# Mutating a nanobody against a Hyphomicrobiales transcriptional regulator

The target, a transcriptional regulator from Hyphomicrobiales: MNRFEFIDRTHINPQTLEVWLQEEWLLPNAASTDMEFSDIDVARAALILDLKERLGVNDEGVGVILHLVDQVHGLRQFAASLMSTTSDEAIGKVGSSQL

The starting nanobody, numbered sequentially along its chain: QVQLQESGGGLVQPGGSLRLSCAASGFTSSAYYMRWYRQAPGEEREFVAFISSKGRRINYADSVKGRFTISRDNGKNTLYLQMNSLKPEDTAVYFCVATDLKGDPSWGQGTQVTVSS

Computed backbone of the complex, before any changes:
């Protein structure tokens, strides 16, 4: 979705969006030069609002939480890769070492 | 006006290396996203690499992962692309692109990279 659709979906004002982009709490789609966002970005914006407005988390705390969320996603992707590699080794074993 | 100037392109043998540079000027701050795109003859422009304003997030196209490294020096307003293990399929005009936080893109003129024996 484009910048205008994203603002409409999330109900954040343009100035708030610029602040969050400057803090890198949100990032646009890497592969598009147009500022594009996805449903994942809508969910992330909802999380940021919940942390700041309902839970009263300060900006430093929001930054830490979002960093940890990103690490969780990275660990899940890494774990999925290991499971695929382990499956391949179990199917096509070669040499003296066995899984 | 925002201006982008690519350099470092040339002719290289398969398996060789090149380093592209993109000098940026005319920005009022360093808060902008940077990308490399490439375009082979008769094809559409293809995403290569992305780096966020502070350099905290980096993404690559699957076709270049592990071979290319994007970086930036915000003190010099310069974007880099280190290209290793070059293949004939990497032959293209390489463009740098800067996007400000309002979503306004600026494109460089491109630099030719040719990978041929």
């Amino acid at each position: 979705m484009n910048r205008f659709e994203f603002i409409d979906r999330t109900h954040i004002n343009p100035q708030t969006l610029e602040v969050w982009l400057q803090e890198e709490w949100l990032l646009p789609n890497a592969a598009s030069t147009d500022m594009e966002f996805s449903d994942i970005d809508v969910a992330r914006a909802a999380l940021i609002l919940d942390l700041k407005e309902r839970l009263g988390v300060n900006d430093e705390g929001v930054g830490v939480i979002l960093h940890l969320v990103d690490q969780v996603h990275g660990l899940r992707q890494f774990a999925a890769s290991l499971m695929s590699t382990t499956s391949d080794e179990a199917i096509g074993k070669v040499g003296s070492s066995q899984l | 006006q925002v201006q982008l100037q690519e350099s470092g392109g040339g002719l290289v043998q398969p398996g060789g290396s090149l380093r592209l540079s993109c000098a940026a000027s005319g920005f009022t701050s360093s808060a902008y996203y940077m990308r490399w795109y490439r375009q082979a003859p008769g094809e559409e422009r293809e995403f290569v690499a992305f780096i966020s304003s502070k350099g905290r997030r980096i993404n690559y196209a699957d076709s270049v992962k592990g071979r290319f490294t994007i970086s930036r020096d915000n003190g010099k307003n310069t974007l880099y692309l280190q290209m290793n293990s070059l293949k004939p399929e990497d032959t293209a005009v390489y463009f740098c692109v800067a996007t400000d936080l309002k979503g306004d893109p600026s494109w460089g003129q491109g630099t030719q990279v040719t990978v041929s024996s």

All structures and binding outcomes here come from computation, and none has been measured.

## R57W

Binder R57, in CDR2, rests against target L27. What does tryptophan do in its place?

Prediction: The variant is about as good a predicted binder as the start, which remains the current lead. W57 touches target L27 and D70, but binder Y33 loses its contact with L27, so gain and loss may cancel.

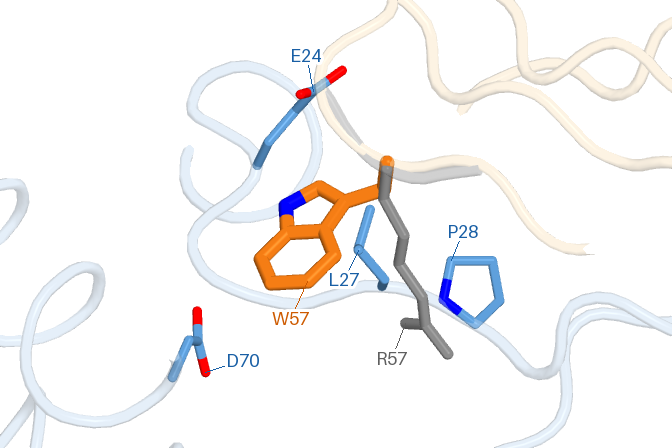
R57W near target E24, L27, P28 and D70, with the old side chain gray, the new one orange and target residues blue. Only one of the repeated predictions is pictured each time, with dashes for its possible hydrogen bonds; only those that persist from model to model count as bonds in the text.

## S53A

Binder S53, in CDR2, hydrogen-bonds to target E24 through its backbone. Does its hydroxyl matter?

Prediction: Modelled binding is essentially unchanged, and the current lead stays. Alanine makes the same backbone bond, so the hydroxyl appears dispensable.

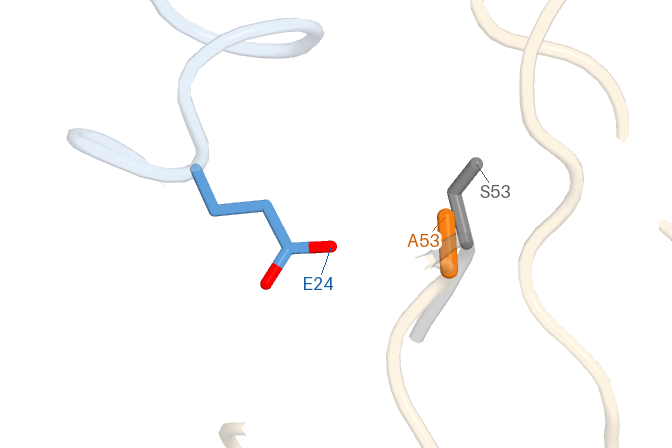
S53A beside target E24.

## R35V

Binder R35, in CDR1, hydrogen-bonds to the backbone of target N29, A30 and S32 and lies against T33. How does valine compare?

Prediction: This is a far poorer predicted binder, with no reliable docking position. Arginine's long arm ends in several hydrogen-bond donors that suit a loop's exposed carbonyls. Valine has neither the reach nor the donors, which probably costs the binder an anchor.

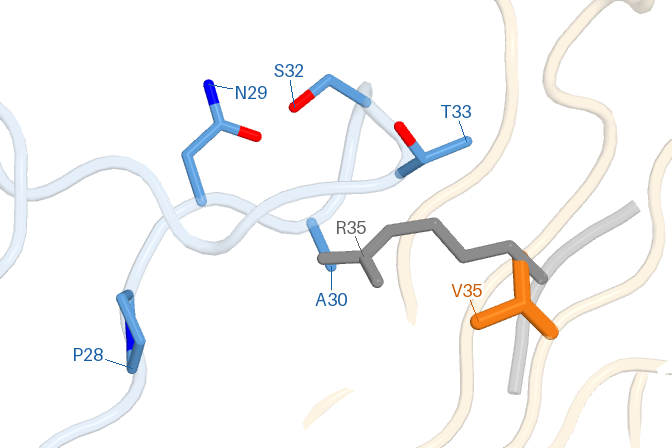
R35V with target P28, N29, A30, S32 and T33.

## G55T, T99S, D100W and K102N

Binder G55 in CDR2 grazes target E24. In CDR3, T99 and D100 brush target T33 and M35 respectively, and K102 leans on E18. What if all four change?

Prediction: A much poorer predicted binder results, and its placement is uncertain. Tryptophan's bulk or the loss of glycine's flexibility could be responsible, but the mutations cannot be judged separately.

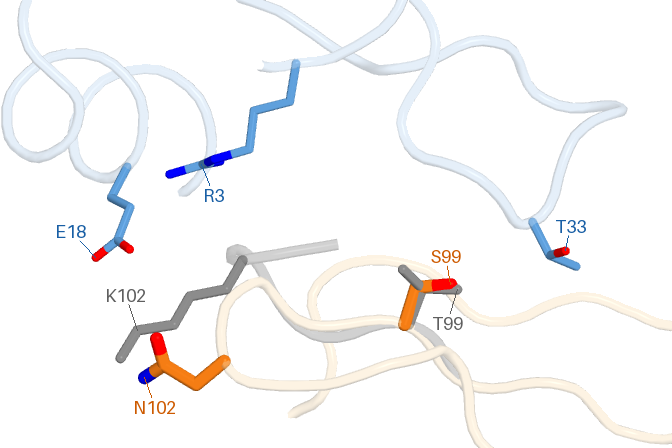
K102N and T99S, overlaid on the earlier design's pose, near target R3, E18 and T33.

## Y33P

The ring of binder Y33, in CDR1, sits against target L27 and P28. What happens with proline?

Prediction: Proline makes a poorer predicted binder. P33 holds no consistent contact with the target, and new interactions elsewhere, including a salt bridge from binder K54 to target E23, do not compensate. This hydrophobic patch seems to need a larger side chain.

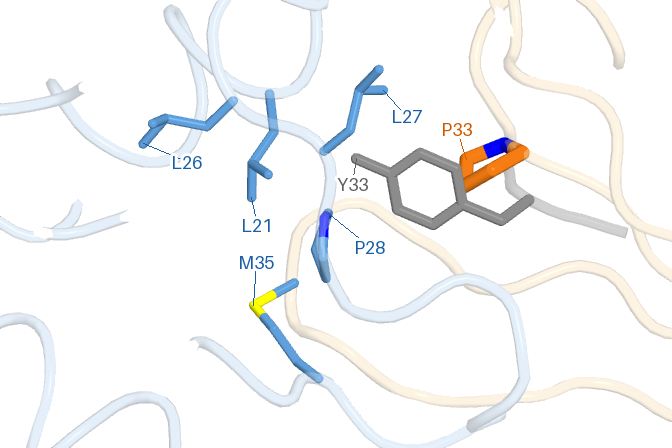
Y33P facing target L21, L26, L27, P28 and M35.

## T99Q

Binder T99, in CDR3, only skims target T33. What does glutamine bring?

Prediction: The variant is a better predicted binder and becomes the current lead. Q99 lies against target T33 and hydrogen-bonds to its backbone, probably because the longer side chain brings an amide within reach. Binder P105 also meets that threonine, while V97 and W107 lose touch with it.

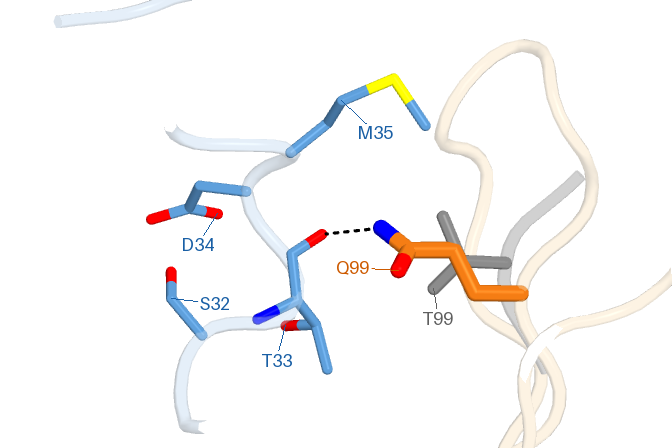
T99Q alongside target S32, T33, D34 and M35.

## R57Y

In the current lead, binder R57 touches target L27 and forms a salt bridge with D70, but also sits near the like-charged R44. How does tyrosine fare?

Prediction: Tyrosine gives a better predicted binder, so R57Y joins T99Q in the current lead. Y57 nestles against target E24 and L27 and hydrogen-bonds to D70, while binder S30 gains a hydrogen bond to target Q22. Tryptophan also removed the charge, without benefit in the starting design, so the advantage may lie in pairing a ring with a hydroxyl that reaches D70.

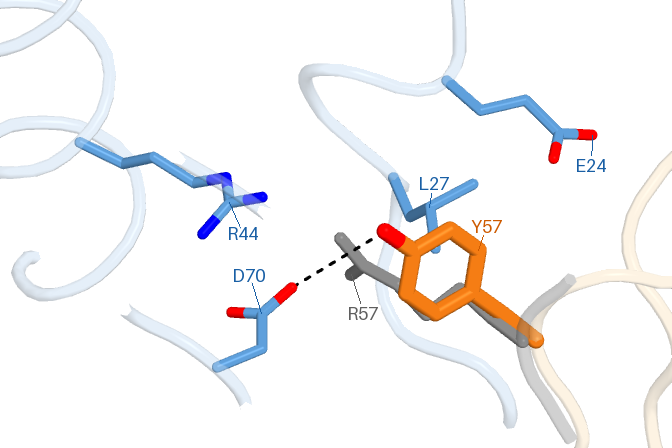
R57Y among target E24, L27, R44 and D70.

## S30D, Y33F, S52F and P105L

Binder S30 (CDR1) and S52 (CDR2) hydrogen-bond to target Q22 and E24 respectively. Binder Y33 covers target L27 and P28, and P105 (CDR3) meets target T33. What comes of replacing them together?

Prediction: The result is a far poorer predicted binder with no dependable pose. Phenylalanine cannot reproduce S52's side-chain hydrogen bonding, and aspartate adds negative charge near an acidic surface. Either could hurt, though neither is tested alone.

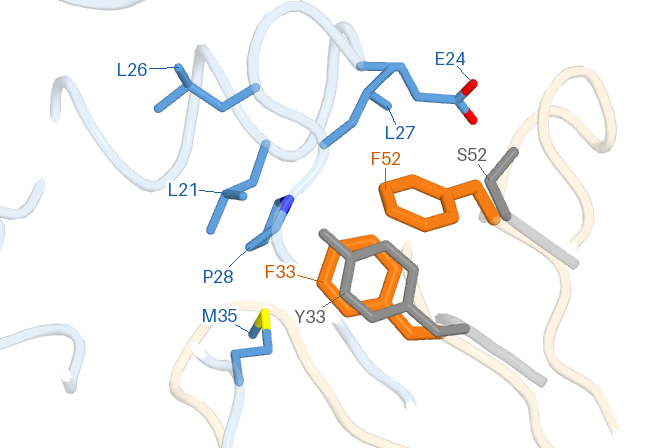
Y33F and S52F near target L21, E24, L26, L27, P28 and M35.

## S30V, F50M, S52N and Q99Y

Binder S30, S52 and Q99 hydrogen-bond to target Q22, E24 and the T33 backbone respectively, and F50 in CDR2 presses on target A30. How does this combination do?

Prediction: It too is a much poorer predicted binder, and no convincing complex emerges. Three hydrogen-bonding residues and a ring change at once, leaving the cause open.

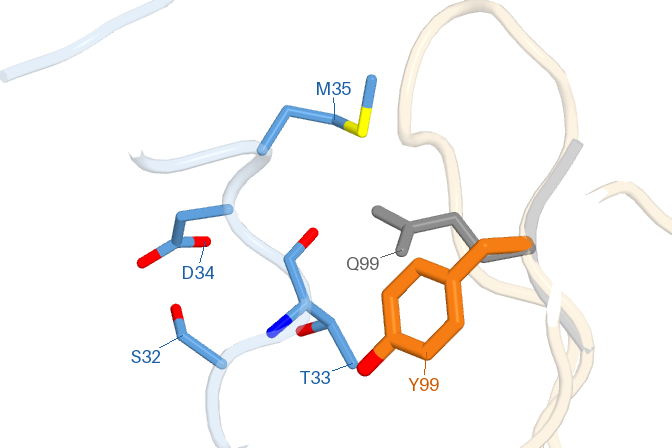
Q99Y, overlaid on the earlier design's pose, with target S32, T33, D34 and M35.

## F50H

Binder F50 presses on target A30. What if its ring alone changes, to histidine?

Prediction: This one mutation yields a far poorer predicted binder that cannot be placed with confidence. Alanine's methyl group offers nothing for a polar ring to bond with, so the larger, hydrophobic phenylalanine probably fits better.

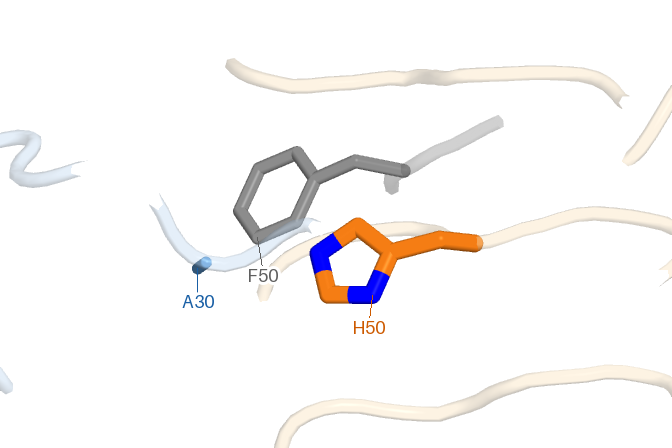
F50H next to target A30.

## G103R

Binder G103, in CDR3, lies just within reach of target R3, T33 and M35. What does arginine do here?

Prediction: Arginine makes a poorer predicted binder. It finds no lasting partner, and binder S30 loses its bond to target Q22. The loop may rely on glycine's flexibility, though the contacts do not settle this.

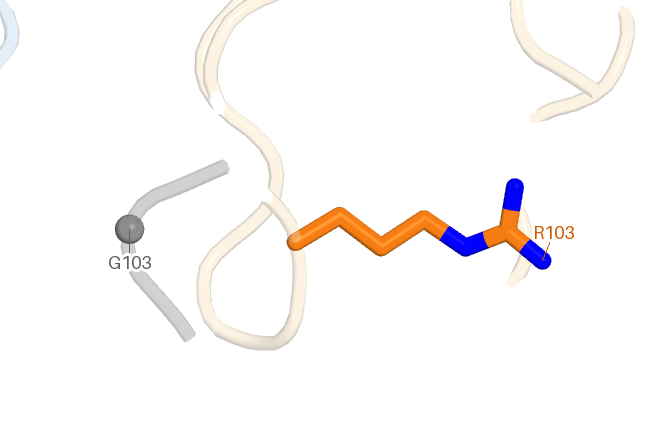
G103R, with the old binder overlaid on the new pose and no target residue close enough to draw.

## Y33F

Binder Y33 contacts target L27 and P28. What is the effect of removing only its hydroxyl?

Prediction: A better predicted binder emerges, and Y33F is carried into the current lead. F33 keeps both contacts and adds target L21, suggesting that a purely nonpolar ring suits this patch. Binder R56 gains a salt bridge with target E24, while L101 loses a backbone bond to target R3. The earlier four-mutation variant containing Y33F therefore probably suffered from its other changes.

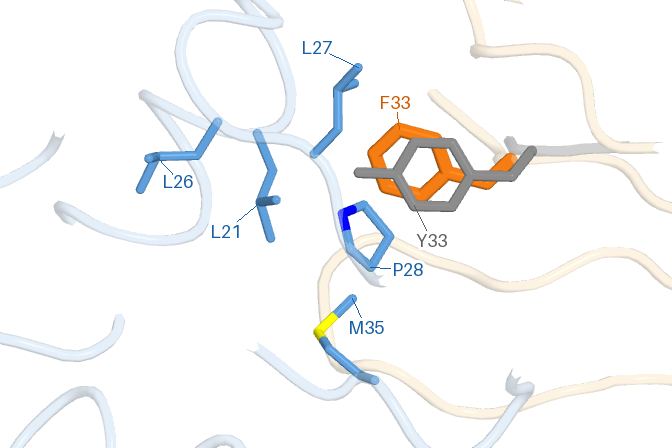
Y33F against target L21, L26, L27, P28 and M35.

## F33L, G55I, L101F and K102I

Binder F33 covers target L21, L27 and P28, and G55 grazes E24. In CDR3, L101 touches target E18, L21 and Q22, while K102 forms a salt bridge with E18 and a backbone hydrogen bond to R3. What follows from these four hydrophobic replacements?

Prediction: They produce a far poorer predicted binder with no trustworthy binding position. Isoleucine cannot form the salt bridge and leucine lacks F33's flat ring, but the loss cannot be assigned to one mutation.

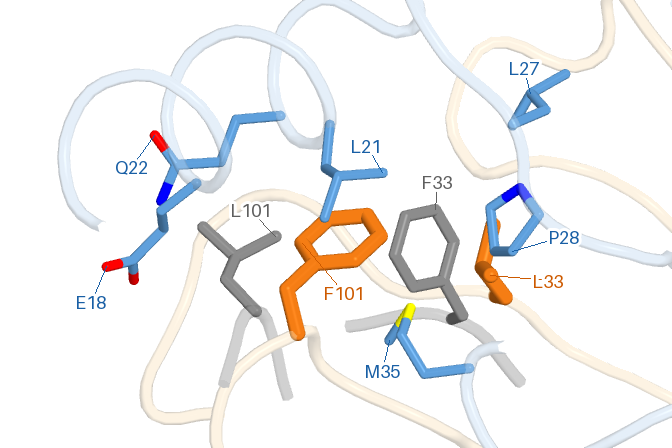
L101F and F33L with target E18, L21, Q22, L27, P28 and M35.

## F33G, Y57G, K102N and G103N

Binder F33 rests on target L21, L27 and P28, and Y57 on E24 and L27. Binder K102 engages target R3 and E18, and G103 brushes target T33 and M35. What do two glycines and two asparagines do?

Prediction: The variant is a much poorer predicted binder. G33 and N103 make no regular contact, G57 only skims target E24 and L27, and N102 hydrogen-bonds to E18 in place of the salt bridge. Losing two rings plausibly strips away much of the packing, although their share is not isolated.

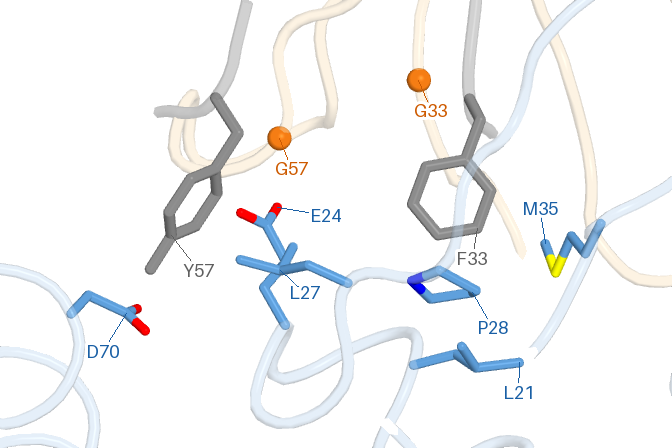
Y57G and F33G near target L21, E24, L27, P28, M35 and D70.

## L101H

Binder L101 lies along target E18, L21 and Q22, on a helix. How does histidine behave there?

Prediction: The histidine variant is a poorer predicted binder. H101 keeps target L21 and Q22 but loses E18, and neighboring binder K102 loses its salt bridge to that glutamate. Nonpolar leucine may both fit the helix better and help position the lysine.

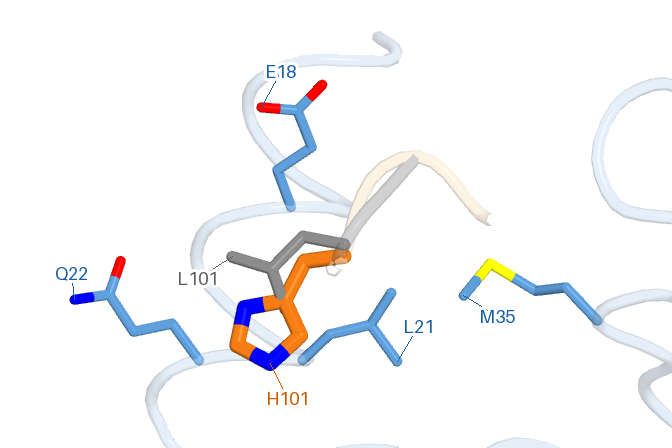
L101H beside target E18, L21, Q22 and M35.

## F33I

Binder F33 spans target L21, L27 and P28. What happens with isoleucine, which is also hydrophobic?

Prediction: Isoleucine leaves a poorer predicted binder. I33 reaches only target P28, and binder Q99 and L101 lose contact with target M35 and E18 respectively. Size and shape seem to count as well as hydrophobicity.

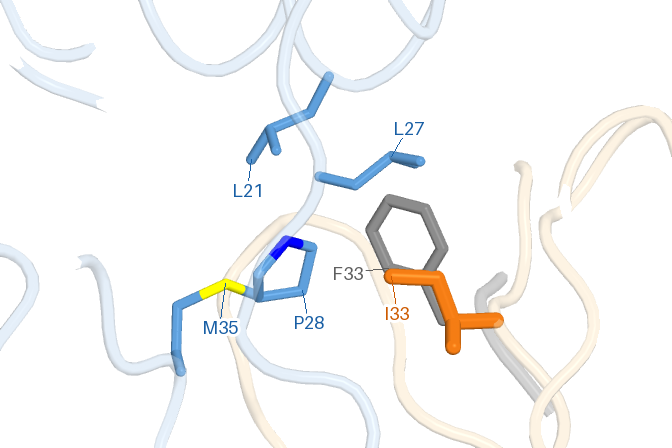
F33I with target L21, L27, P28 and M35.

## F33T

What if binder F33 instead gives way to small, polar threonine over target L21, L27 and P28?

Prediction: Again the variant is a poorer predicted binder. The threonine makes no persistent target contact, and binder K102 loses its backbone bond to target R3. Like proline and isoleucine, it is probably too short to cover the patch.

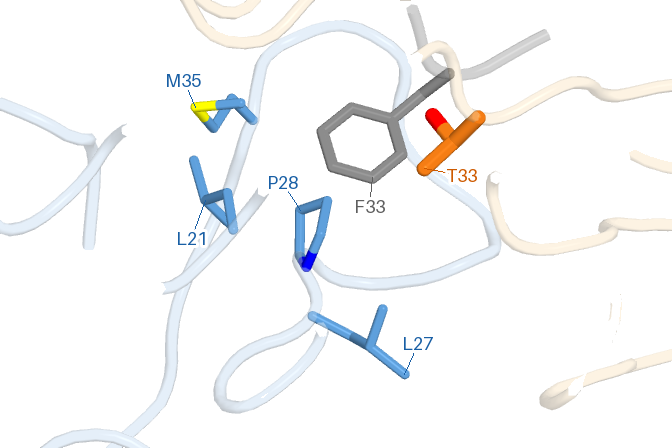
F33T opposite target L21, L27, P28 and M35.

## S29F, S53P, D100S and P105S

Binder S29, in CDR1, has no regular target contact, and S53 bonds to target E24 through its backbone. Binder D100 grazes target M35, and P105 rests on target T33. How do these four mutations play out?

Prediction: Together they make a better predicted binder, and all enter the current lead. S105 hydrogen-bonds to the backbone of target T33, and P53 trades the backbone bond for packing against E24. Binder F29 stays out of contact, S100 still grazes target M35, and binder F33 loses target L27. The new hydrogen bond or one less negative charge near an acidic target could help, but no mutation can take the credit alone.

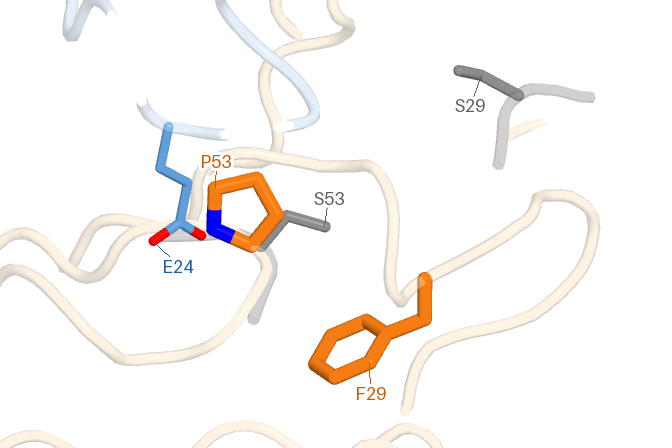
S53P and S29F, with target E24.

## Q99I

Binder Q99 hydrogen-bonds to the backbone of target T33 and touches M35. What does isoleucine make of this position?

Prediction: It gives a far poorer predicted binder, so the current lead stands. I99 only brushes those residues, and binder S105 also loses its bond to the target T33 backbone, although binder Y37 gains one. Isoleucine branches near the backbone like the original threonine, which supports the idea that this site needs a longer, polar side chain.

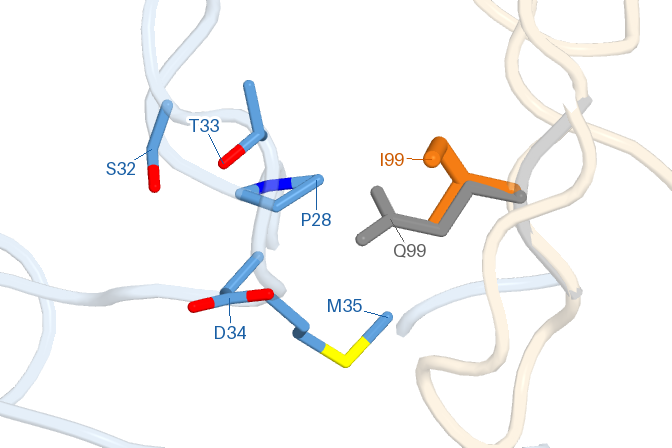
Q99I near target P28, S32, T33, D34 and M35.

## What the target wants from a binder

The best design carries S29F, Y33F, S53P, R57Y, T99Q, D100S and P105S. It is a far better predicted binder than the start, with a confidently modelled interface.

Its sequence: QVQLQESGGGLVQPGGSLRLSCAASGFTFSAYFMRWYRQAPGEEREFVAFISPKGRYINYADSVKGRFTISRDNGKNTLYLQMNSLKPEDTAVYFCVAQSLKGDSSWGQGTQVTVSS

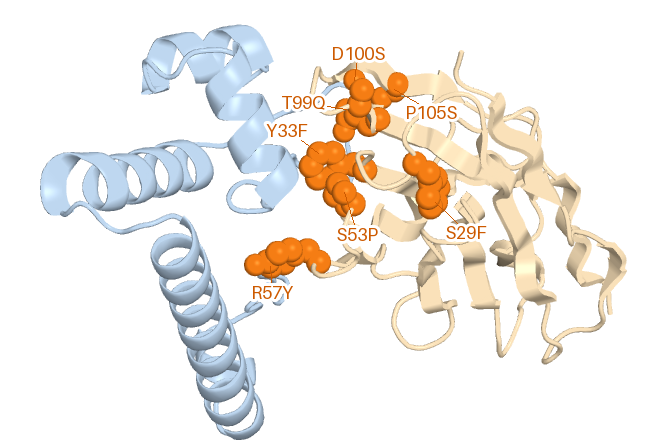
The whole final complex, with the target pale blue, the binder pale orange and side chains that differ from the start as orange spheres.

Along the target loop from N29 to T33, the predictions favor side chains that hydrogen-bond to exposed backbone. Binder R35 and Q99 have the clearest support, and Y37 and S105 make similar bonds. Target A30 takes a hydrophobic ring at binder position 50, with framework F47 alongside.

For the patch around target L21 and P28, the predictions favor phenylalanine at binder position 33. At the target helix they favor leucine at 101, next to K102, which pairs with target E18. CDR2 surrounds target E24, with S52 hydrogen-bonding to it, K54 pairing with E23, and tyrosine at 57 combining packing with a bond to D70.

The predictions argue against valine at binder position 35, isoleucine at 99, smaller side chains at 33, histidine at 50 or 101, and arginine at 103. They also discourage replacing several well-engaged residues at once, since the one combination that helped spared the main anchors.